The target is the bacterial exodeoxyribonuclease 7 small subunit.

Target sequence: MKKNPVDIESMTYEQAYAELEQVVAALEGDQSALEESLALFERGQALARRCALLLDQAELRVRQLRVELGTLETGEED

Starting binder sequence: RSKKEKDILRKFIRLIRSFVKKVRKALEDGDDEEAEKYKELLDNGKNALEERERAYDEDEEDDRELVKAAEKLLKLIKKILKAQ

Predicted starting complex, target first:
Amino acid sequence: MKKNPVDIESMTYEQAYAELEQVVAALEGDQSALEESLALFERGQALARRCALLLDQAELRVRQLRVELGTLETGEED
Amino acid sequence: RSKKEKDILRKFIRLIRSFVKKVRKALEDGDDEEAEKYKELLDNGKNALEERERAYDEDEEDDRELVKAAEKLLKLIKKILKAQ
């Protein structure tokens, strides 16, 4: 099913985190409509997953950079 | 897990707990035995989640048992919503 809200997959960590805080607060409110609560929950779940993914990707890139710097240290070609 | 990853997990747990309250409230309008069974299952799942959250917050457990409790509760919620 295709939706046209703000595309979570294009968000930065800070954008996703900020909206996650807003969604959590909205769901904790006195809203009684189950359908609205489900939509909020589903979006919050996707935002949390996006945050976790970006954090994991940041750790992987630091590891990759460390390997590349080690190669430069030994692979000077003159 | 990093400090940021712990914070994300805690917000996700808050999200689940808030939604459980909404689903449980929706079941209170029903008065049949199926609704009572689901409410009991939700209460049991919520209690299990809270116990794991306490252990996680006190550094007695890592996040694996908390995540498992959350996933079980989410499965239950999806089953309840399908039955509606």

All structures and binding outcomes described here come from computational prediction, and none has been measured.

Gain, loss or no change in predicted binding from histidine in place of the binder's Phe19? A large loss against the starting design, which serves as the reference. Phe19, on the first helix, lies against the target's Leu27, Ser37, Leu38 and Phe41. Histidine reaches only Leu34 and Phe41, and the binder shifts. Its smaller, more polar ring probably suits this greasy patch poorly.

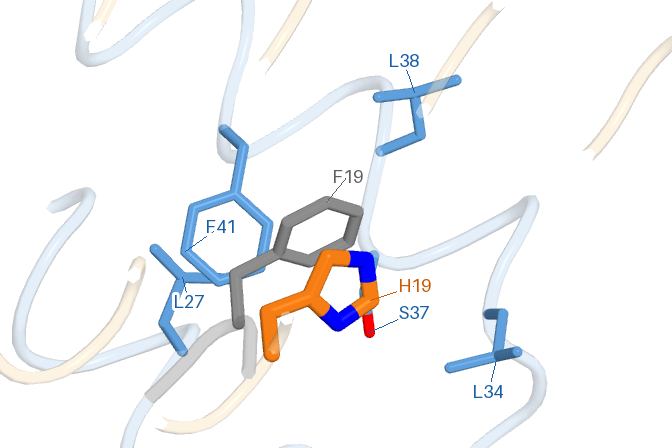
Histidine (orange) in place of the binder's Phe19 (gray), with target residues Leu27, Leu34, Ser37, Leu38 and Phe41 in blue. Each close-up shows one of several predicted models, with close polar atoms joined by dashes; only those that persist from model to model count as bonds in the text.

Could you tell me whether serine in place of the binder's Leu15 improves the predicted affinity? No, it drops sharply. Leu15 sits on the first helix among the target's Val24, Leu27, Phe41 and Gly44. With serine, the binder cannot be placed reliably on the target, which suggests that a small polar group leaves this hydrophobic hollow unfilled.

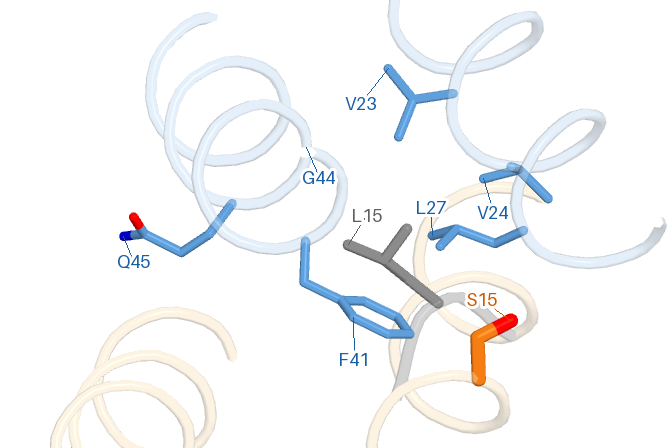
Serine in place of Leu15, with target residues including Val24, Leu27, Phe41 and Gly44.

Does the variant with glycine in place of the binder's Phe12 weaken or strengthen the modelled association? It weakens it. The ring covers the target's Gln45 and Ala48, whereas glycine only grazes Phe41, with the binder docked differently. Losing the side chain removes packing surface, and glycine may also loosen the first helix.

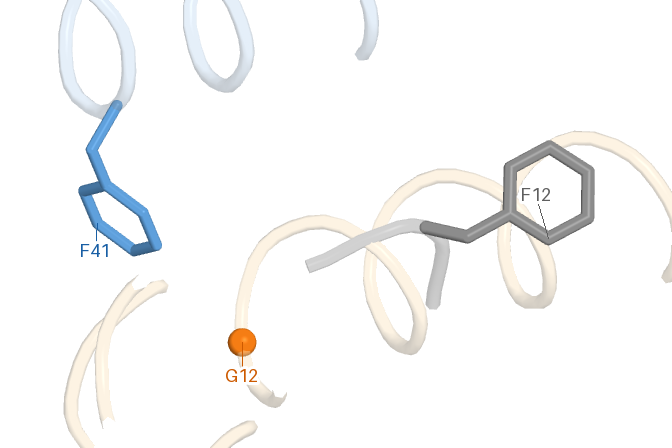
Glycine in place of Phe12, with the old binder laid onto the new pose and the target's Phe41 shown.

Is valine in place of the binder's Ile8 expected to make it stickier toward the target? No, likely unchanged. Valine keeps this first-helix position against the target's Tyr17, Ala48 and Cys51 and adds Tyr13, while the binder's Asp7 loses its hydrogen bond to Tyr17. A slightly smaller hydrophobe seems adequate, but the reference keeps isoleucine.

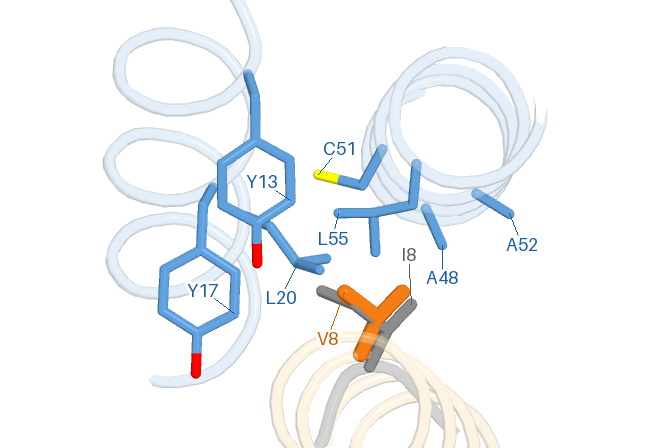
Valine in place of Ile8, with target residues including Tyr13, Tyr17, Ala48 and Cys51.

Gain, loss or no change in computed binding from alanine in place of the binder's Lys46? Essentially no change. Neither residue at this second-helix position has a lasting contact with the target, so the interface probably has little use for the charge.

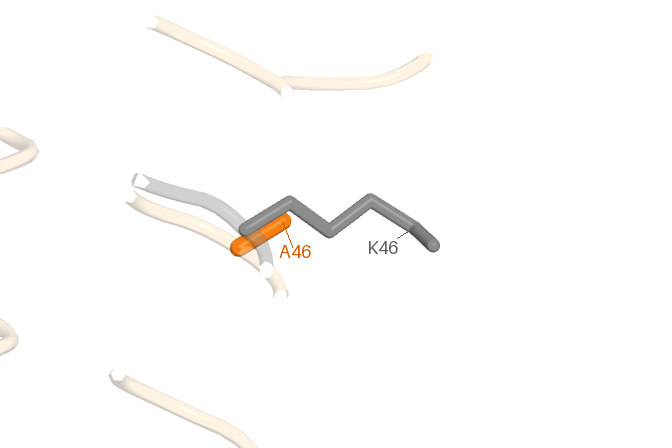
Alanine in place of Lys46, with no target residue near enough to draw.

I'd be much obliged if you could tell me whether tryptophan in place of the binder's Leu15 improves the predicted affinity. No, it falls steeply. Leucine's fit against the target's Val24, Leu27, Phe41 and Gly44 gives way to an uncertain binding arrangement. Tryptophan is hydrophobic but probably too bulky. Together with serine, it suggests that this site selects for size as well as greasiness.

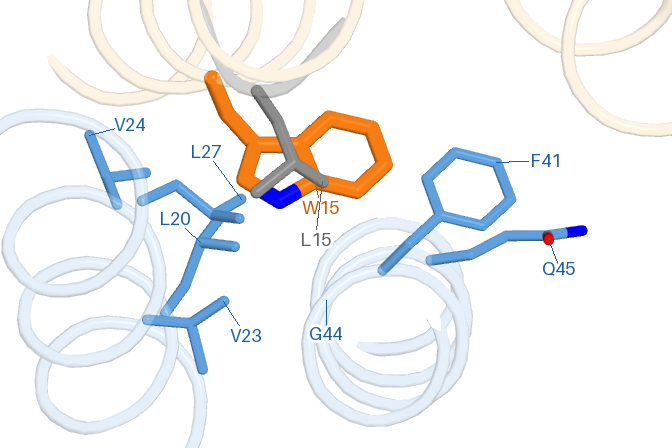
Tryptophan in place of Leu15, with target residues including Leu20, Val24, Leu27, Phe41 and Gly44.

Does arginine in place of the binder's Lys22 weaken or strengthen the predicted association? It does neither. Lys22, late in the first helix, touches the target's Ser37 and hydrogen-bonds to the backbone of Gly29. Arginine keeps Ser37 and trades that bond for contact with Gln31 in the target's loop, apparently an even exchange.

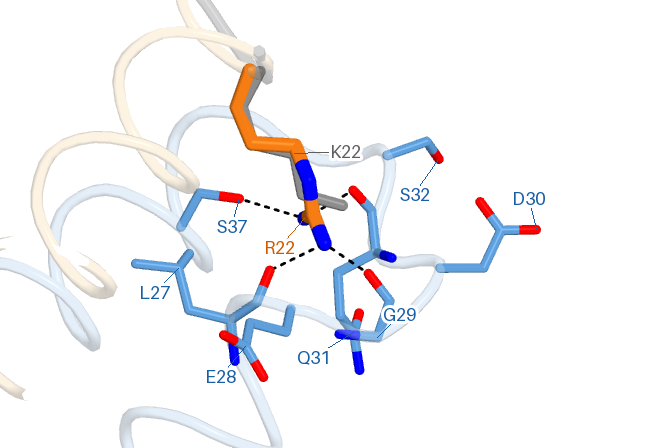
Arginine in place of Lys22, with target residues including Gly29, Gln31 and Ser37.

Is tyrosine in place of the binder's Lys22 predicted to make it stickier? No, likely about the same. Tyrosine hydrogen-bonds to the target's backbone at Leu27, Gly29 and Gln31 and rests against Leu27, Gln31 and Ser37. The binder's Lys21 gains bonds to the target's backbone too. These richer contacts bring no clear benefit, perhaps because they merely replace bonds to water.

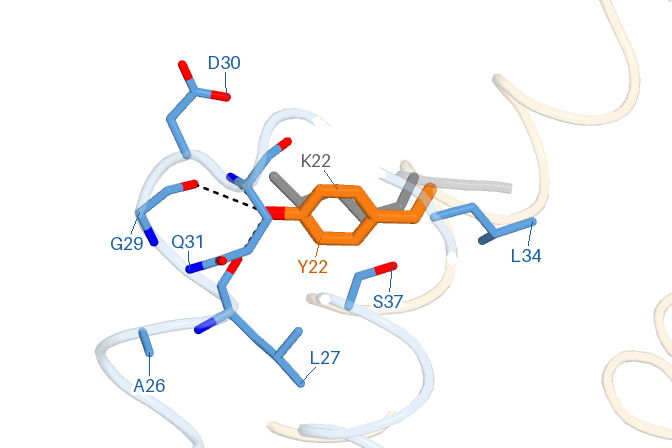
Tyrosine in place of Lys22, with target residues including Leu27, Gly29, Gln31 and Ser37.

Gain, loss or no change in modelled binding from tyrosine in place of the binder's Arg14? A loss. Arg14, on the first helix, leans on the target's Val24 and forms a salt bridge with Glu28. Tyrosine retains the Val24 contact but has no charge to offer Glu28, which is the likely cost.

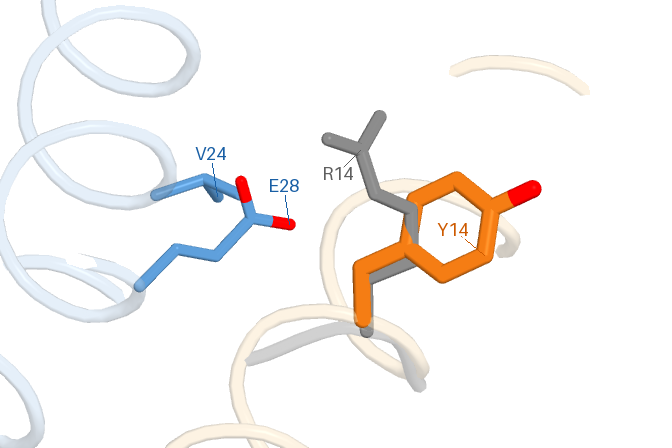
Tyrosine in place of Arg14, beside the target's Val24 and Glu28.

Could you tell me whether lysine in place of the binder's Arg14 improves the computed affinity? No, it holds steady. Lysine preserves both the packing against the target's Val24 and the salt bridge to Glu28. Set beside tyrosine, this suggests that positive charge matters here and that either basic residue can supply it.

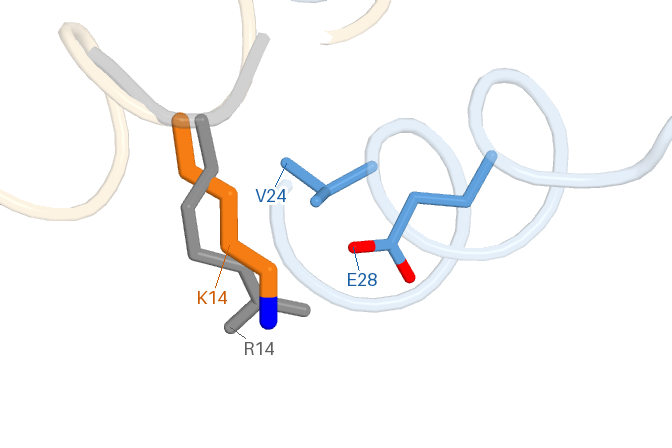
Lysine in place of Arg14, beside the target's Val24 and Glu28.

Does the variant with methionine in place of the binder's Leu74 weaken or strengthen the predicted association? Neither. From the third helix, leucine touches the target's Phe41, while methionine touches Gln45 instead. This position appears to accept either hydrophobic side chain.

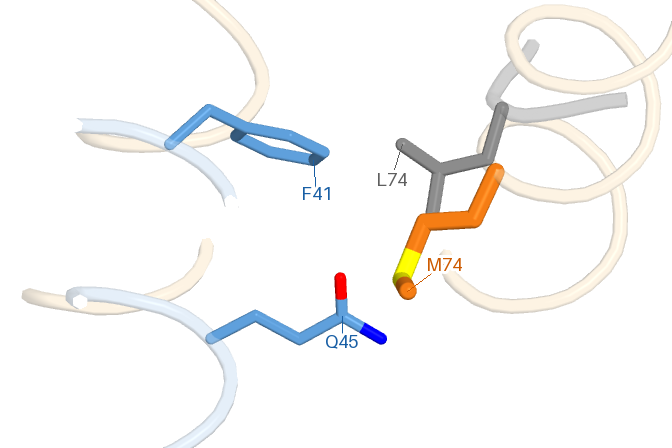
Methionine in place of Leu74, with the target's Phe41 and Gln45.

Is isoleucine in place of the binder's Phe12 expected to make it stickier? No, likely less sticky. Isoleucine holds the target's Ala48 but loses Gln45, which the binder's Leu15 picks up. The binder's Ile8 also leaves Ala48, and its Glu5 leaves the target's Leu55. A branched side chain may cover this surface less well than a flat ring.

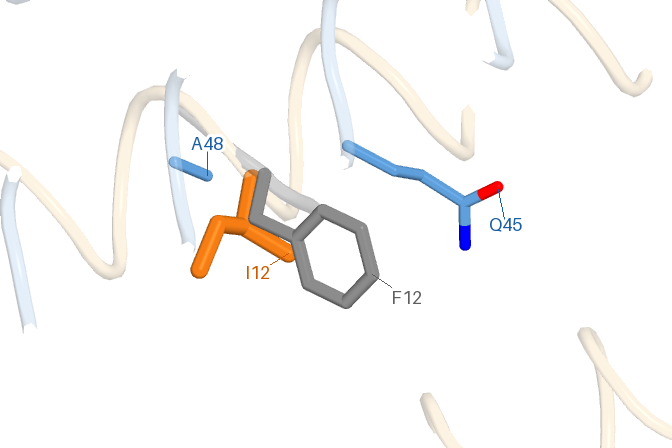
Isoleucine in place of Phe12, with the target's Gln45 and Ala48.

Gain, loss or no change in predicted binding from isoleucine in place of the binder's Lys11? A gain, and this variant becomes the reference. Lys11, on the first helix, lies along the target's Tyr17, Leu20 and Glu21, forming a salt bridge with the last. Isoleucine keeps those neighbours and adds Val24. The salt bridge goes, as does the hydrogen bond from the binder's Asp7 to Tyr17, so burying a hydrophobe on this largely nonpolar patch seems to be worth more than both.

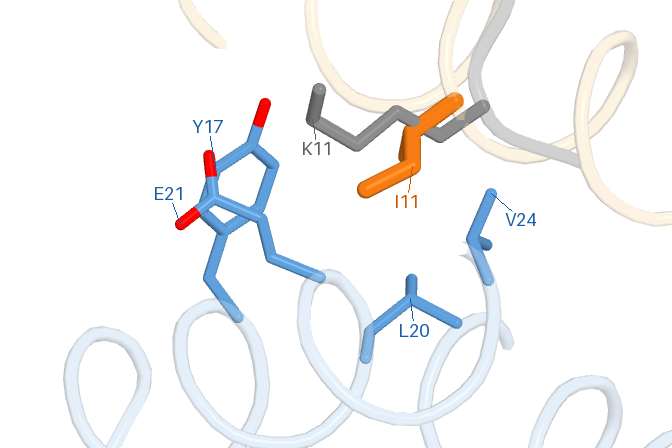
Isoleucine in place of Lys11, with the target's Tyr17, Leu20, Glu21 and Val24.

Would you kindly tell me whether leucine in place of the binder's Ile8 improves the predicted affinity? Yes, it improves, and the edit joins Ile11 in the reference. Ile8 touches the target's Tyr13, Tyr17 and Cys51, whereas leucine settles against Ala48, Cys51 and Ala52. Branching farther from the backbone than isoleucine or valine may help it reach these small residues. The binder also gains a salt bridge from Arg1 to the target's Glu59 and a contact from Glu5 to the target's Leu55, which may contribute.

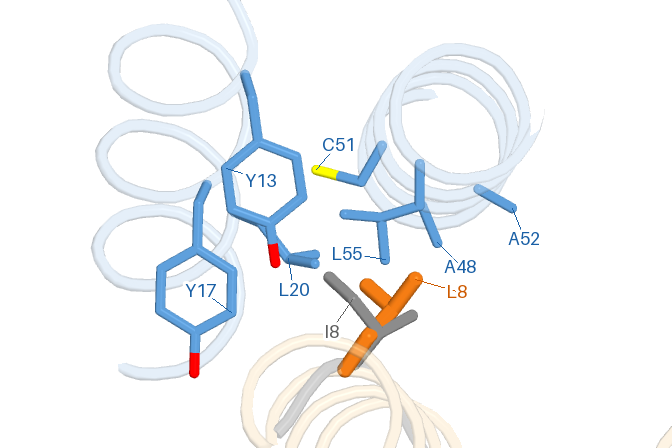
Leucine in place of Ile8, with target residues including Tyr13, Tyr17, Ala48, Cys51 and Ala52.

Does arginine in place of the binder's Glu40 weaken or strengthen the modelled association? It weakens it. Neither side chain at this second-helix position consistently touches the target, so the contacts do not explain the result. Reversing the charge might disturb the binder itself.

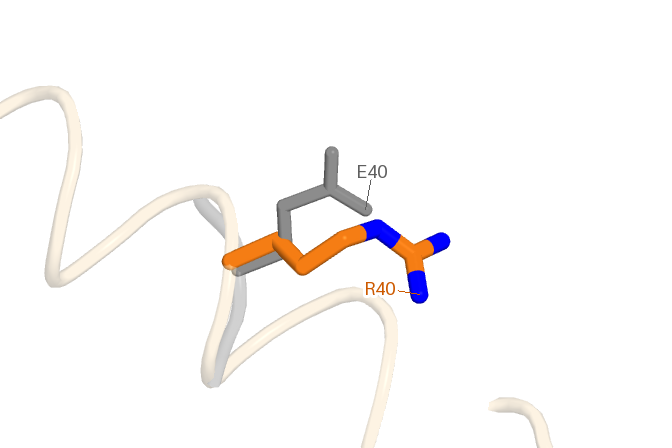
Arginine in place of Glu40, with the old binder laid onto the new pose and no target residue near enough to draw.

Is proline in place of the binder's Lys4 predicted to make it stickier? No, likely unchanged. Lysine contacts the target's Tyr13 and Leu55 and pairs with Glu14, while proline keeps only Leu55. That salt bridge seems dispensable, and proline is probably tolerated because it sits near the start of the first helix.

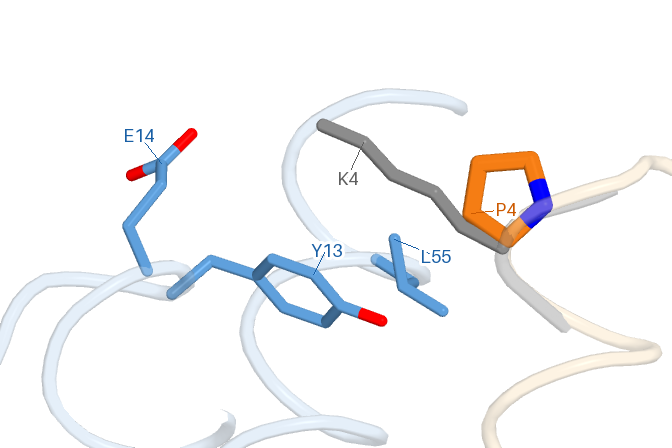
Proline in place of Lys4, with the target's Tyr13, Glu14 and Leu55.

Gain, loss or no change in computed binding from tyrosine in place of the binder's Phe12? A loss. Both rings rest on the target's Ala48, but contacts change elsewhere. The binder's Phe19 leaves the target's Leu34 and Ser37, and its Arg1 loses the salt bridge, although its Glu34 and Tyr38 gain contacts. Accommodating the added hydroxyl may unsettle the wider interface.

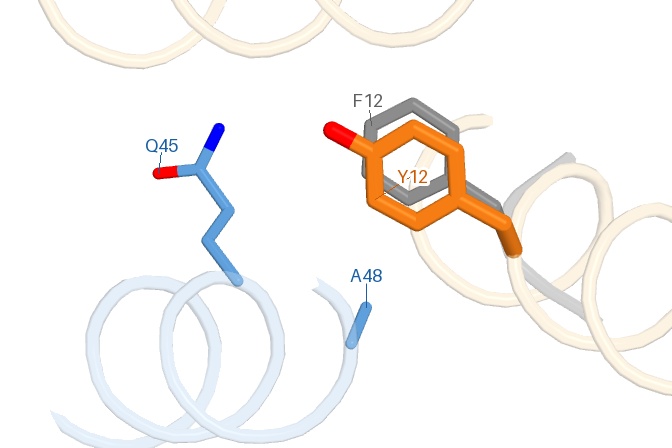
Tyrosine in place of Phe12, with the target's Gln45 and Ala48.

Could you tell me whether leucine in place of the binder's own Ala48 improves the predicted affinity? No, it stays about level. On the second helix, neither alanine nor leucine makes a persistent contact with the target, so the added hydrophobic surface presumably goes unused.

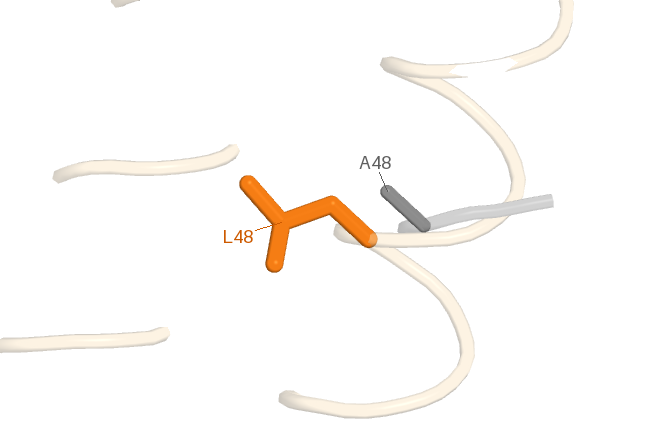
Leucine in place of the binder's Ala48, with no target residue near enough to draw.

The best design overall carries isoleucine in place of Lys11 and leucine in place of Ile8. It is predicted to bind far better than the starting design, and its interface is modelled with confidence.

Final binder sequence: RSKKEKDLLRIFIRLIRSFVKKVRKALEDGDDEEAEKYKELLDNGKNALEERERAYDEDEEDDRELVKAAEKLLKLIKKILKAQ

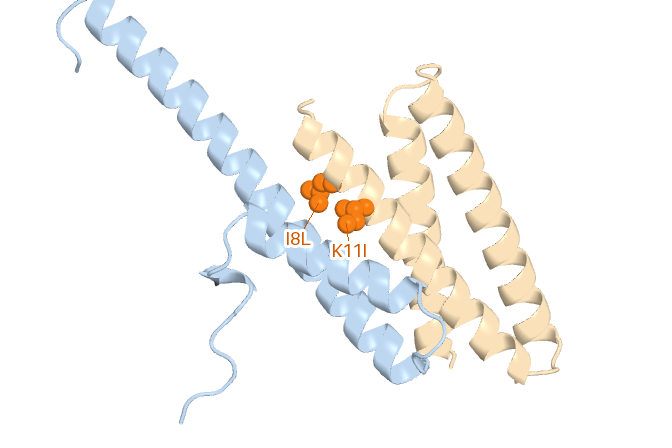
The final complex, with the target pale blue, the binder pale orange and the side chains that differ from the start as orange spheres.

Against this target, the predictions favor a hydrophobic stripe along the binder's first helix. They prefer leucine at position 8, against the target's Ala48, Cys51 and Ala52, and isoleucine at 11, against Tyr17, Leu20 and Val24. Leucine suits position 15, between the target's Val24 and Phe41, while phenylalanine suits both 12, over Ala48, and 19, beside Leu38 and Phe41. Next to the stripe, they favor arginine or lysine at 14 to pair with the target's Glu28.

Binder positions 4, 22, 46, 48 and 74 tolerate the edits tried, and extra hydrogen bonds to the target's loop bring no predicted gain. The predictions argue against a tiny polar or very bulky residue at binder position 15, histidine at 19, and glycine, isoleucine or tyrosine at 12. They also disfavor losing the charge at 14 or reversing it at 40, even though that position has no lasting contact with the target.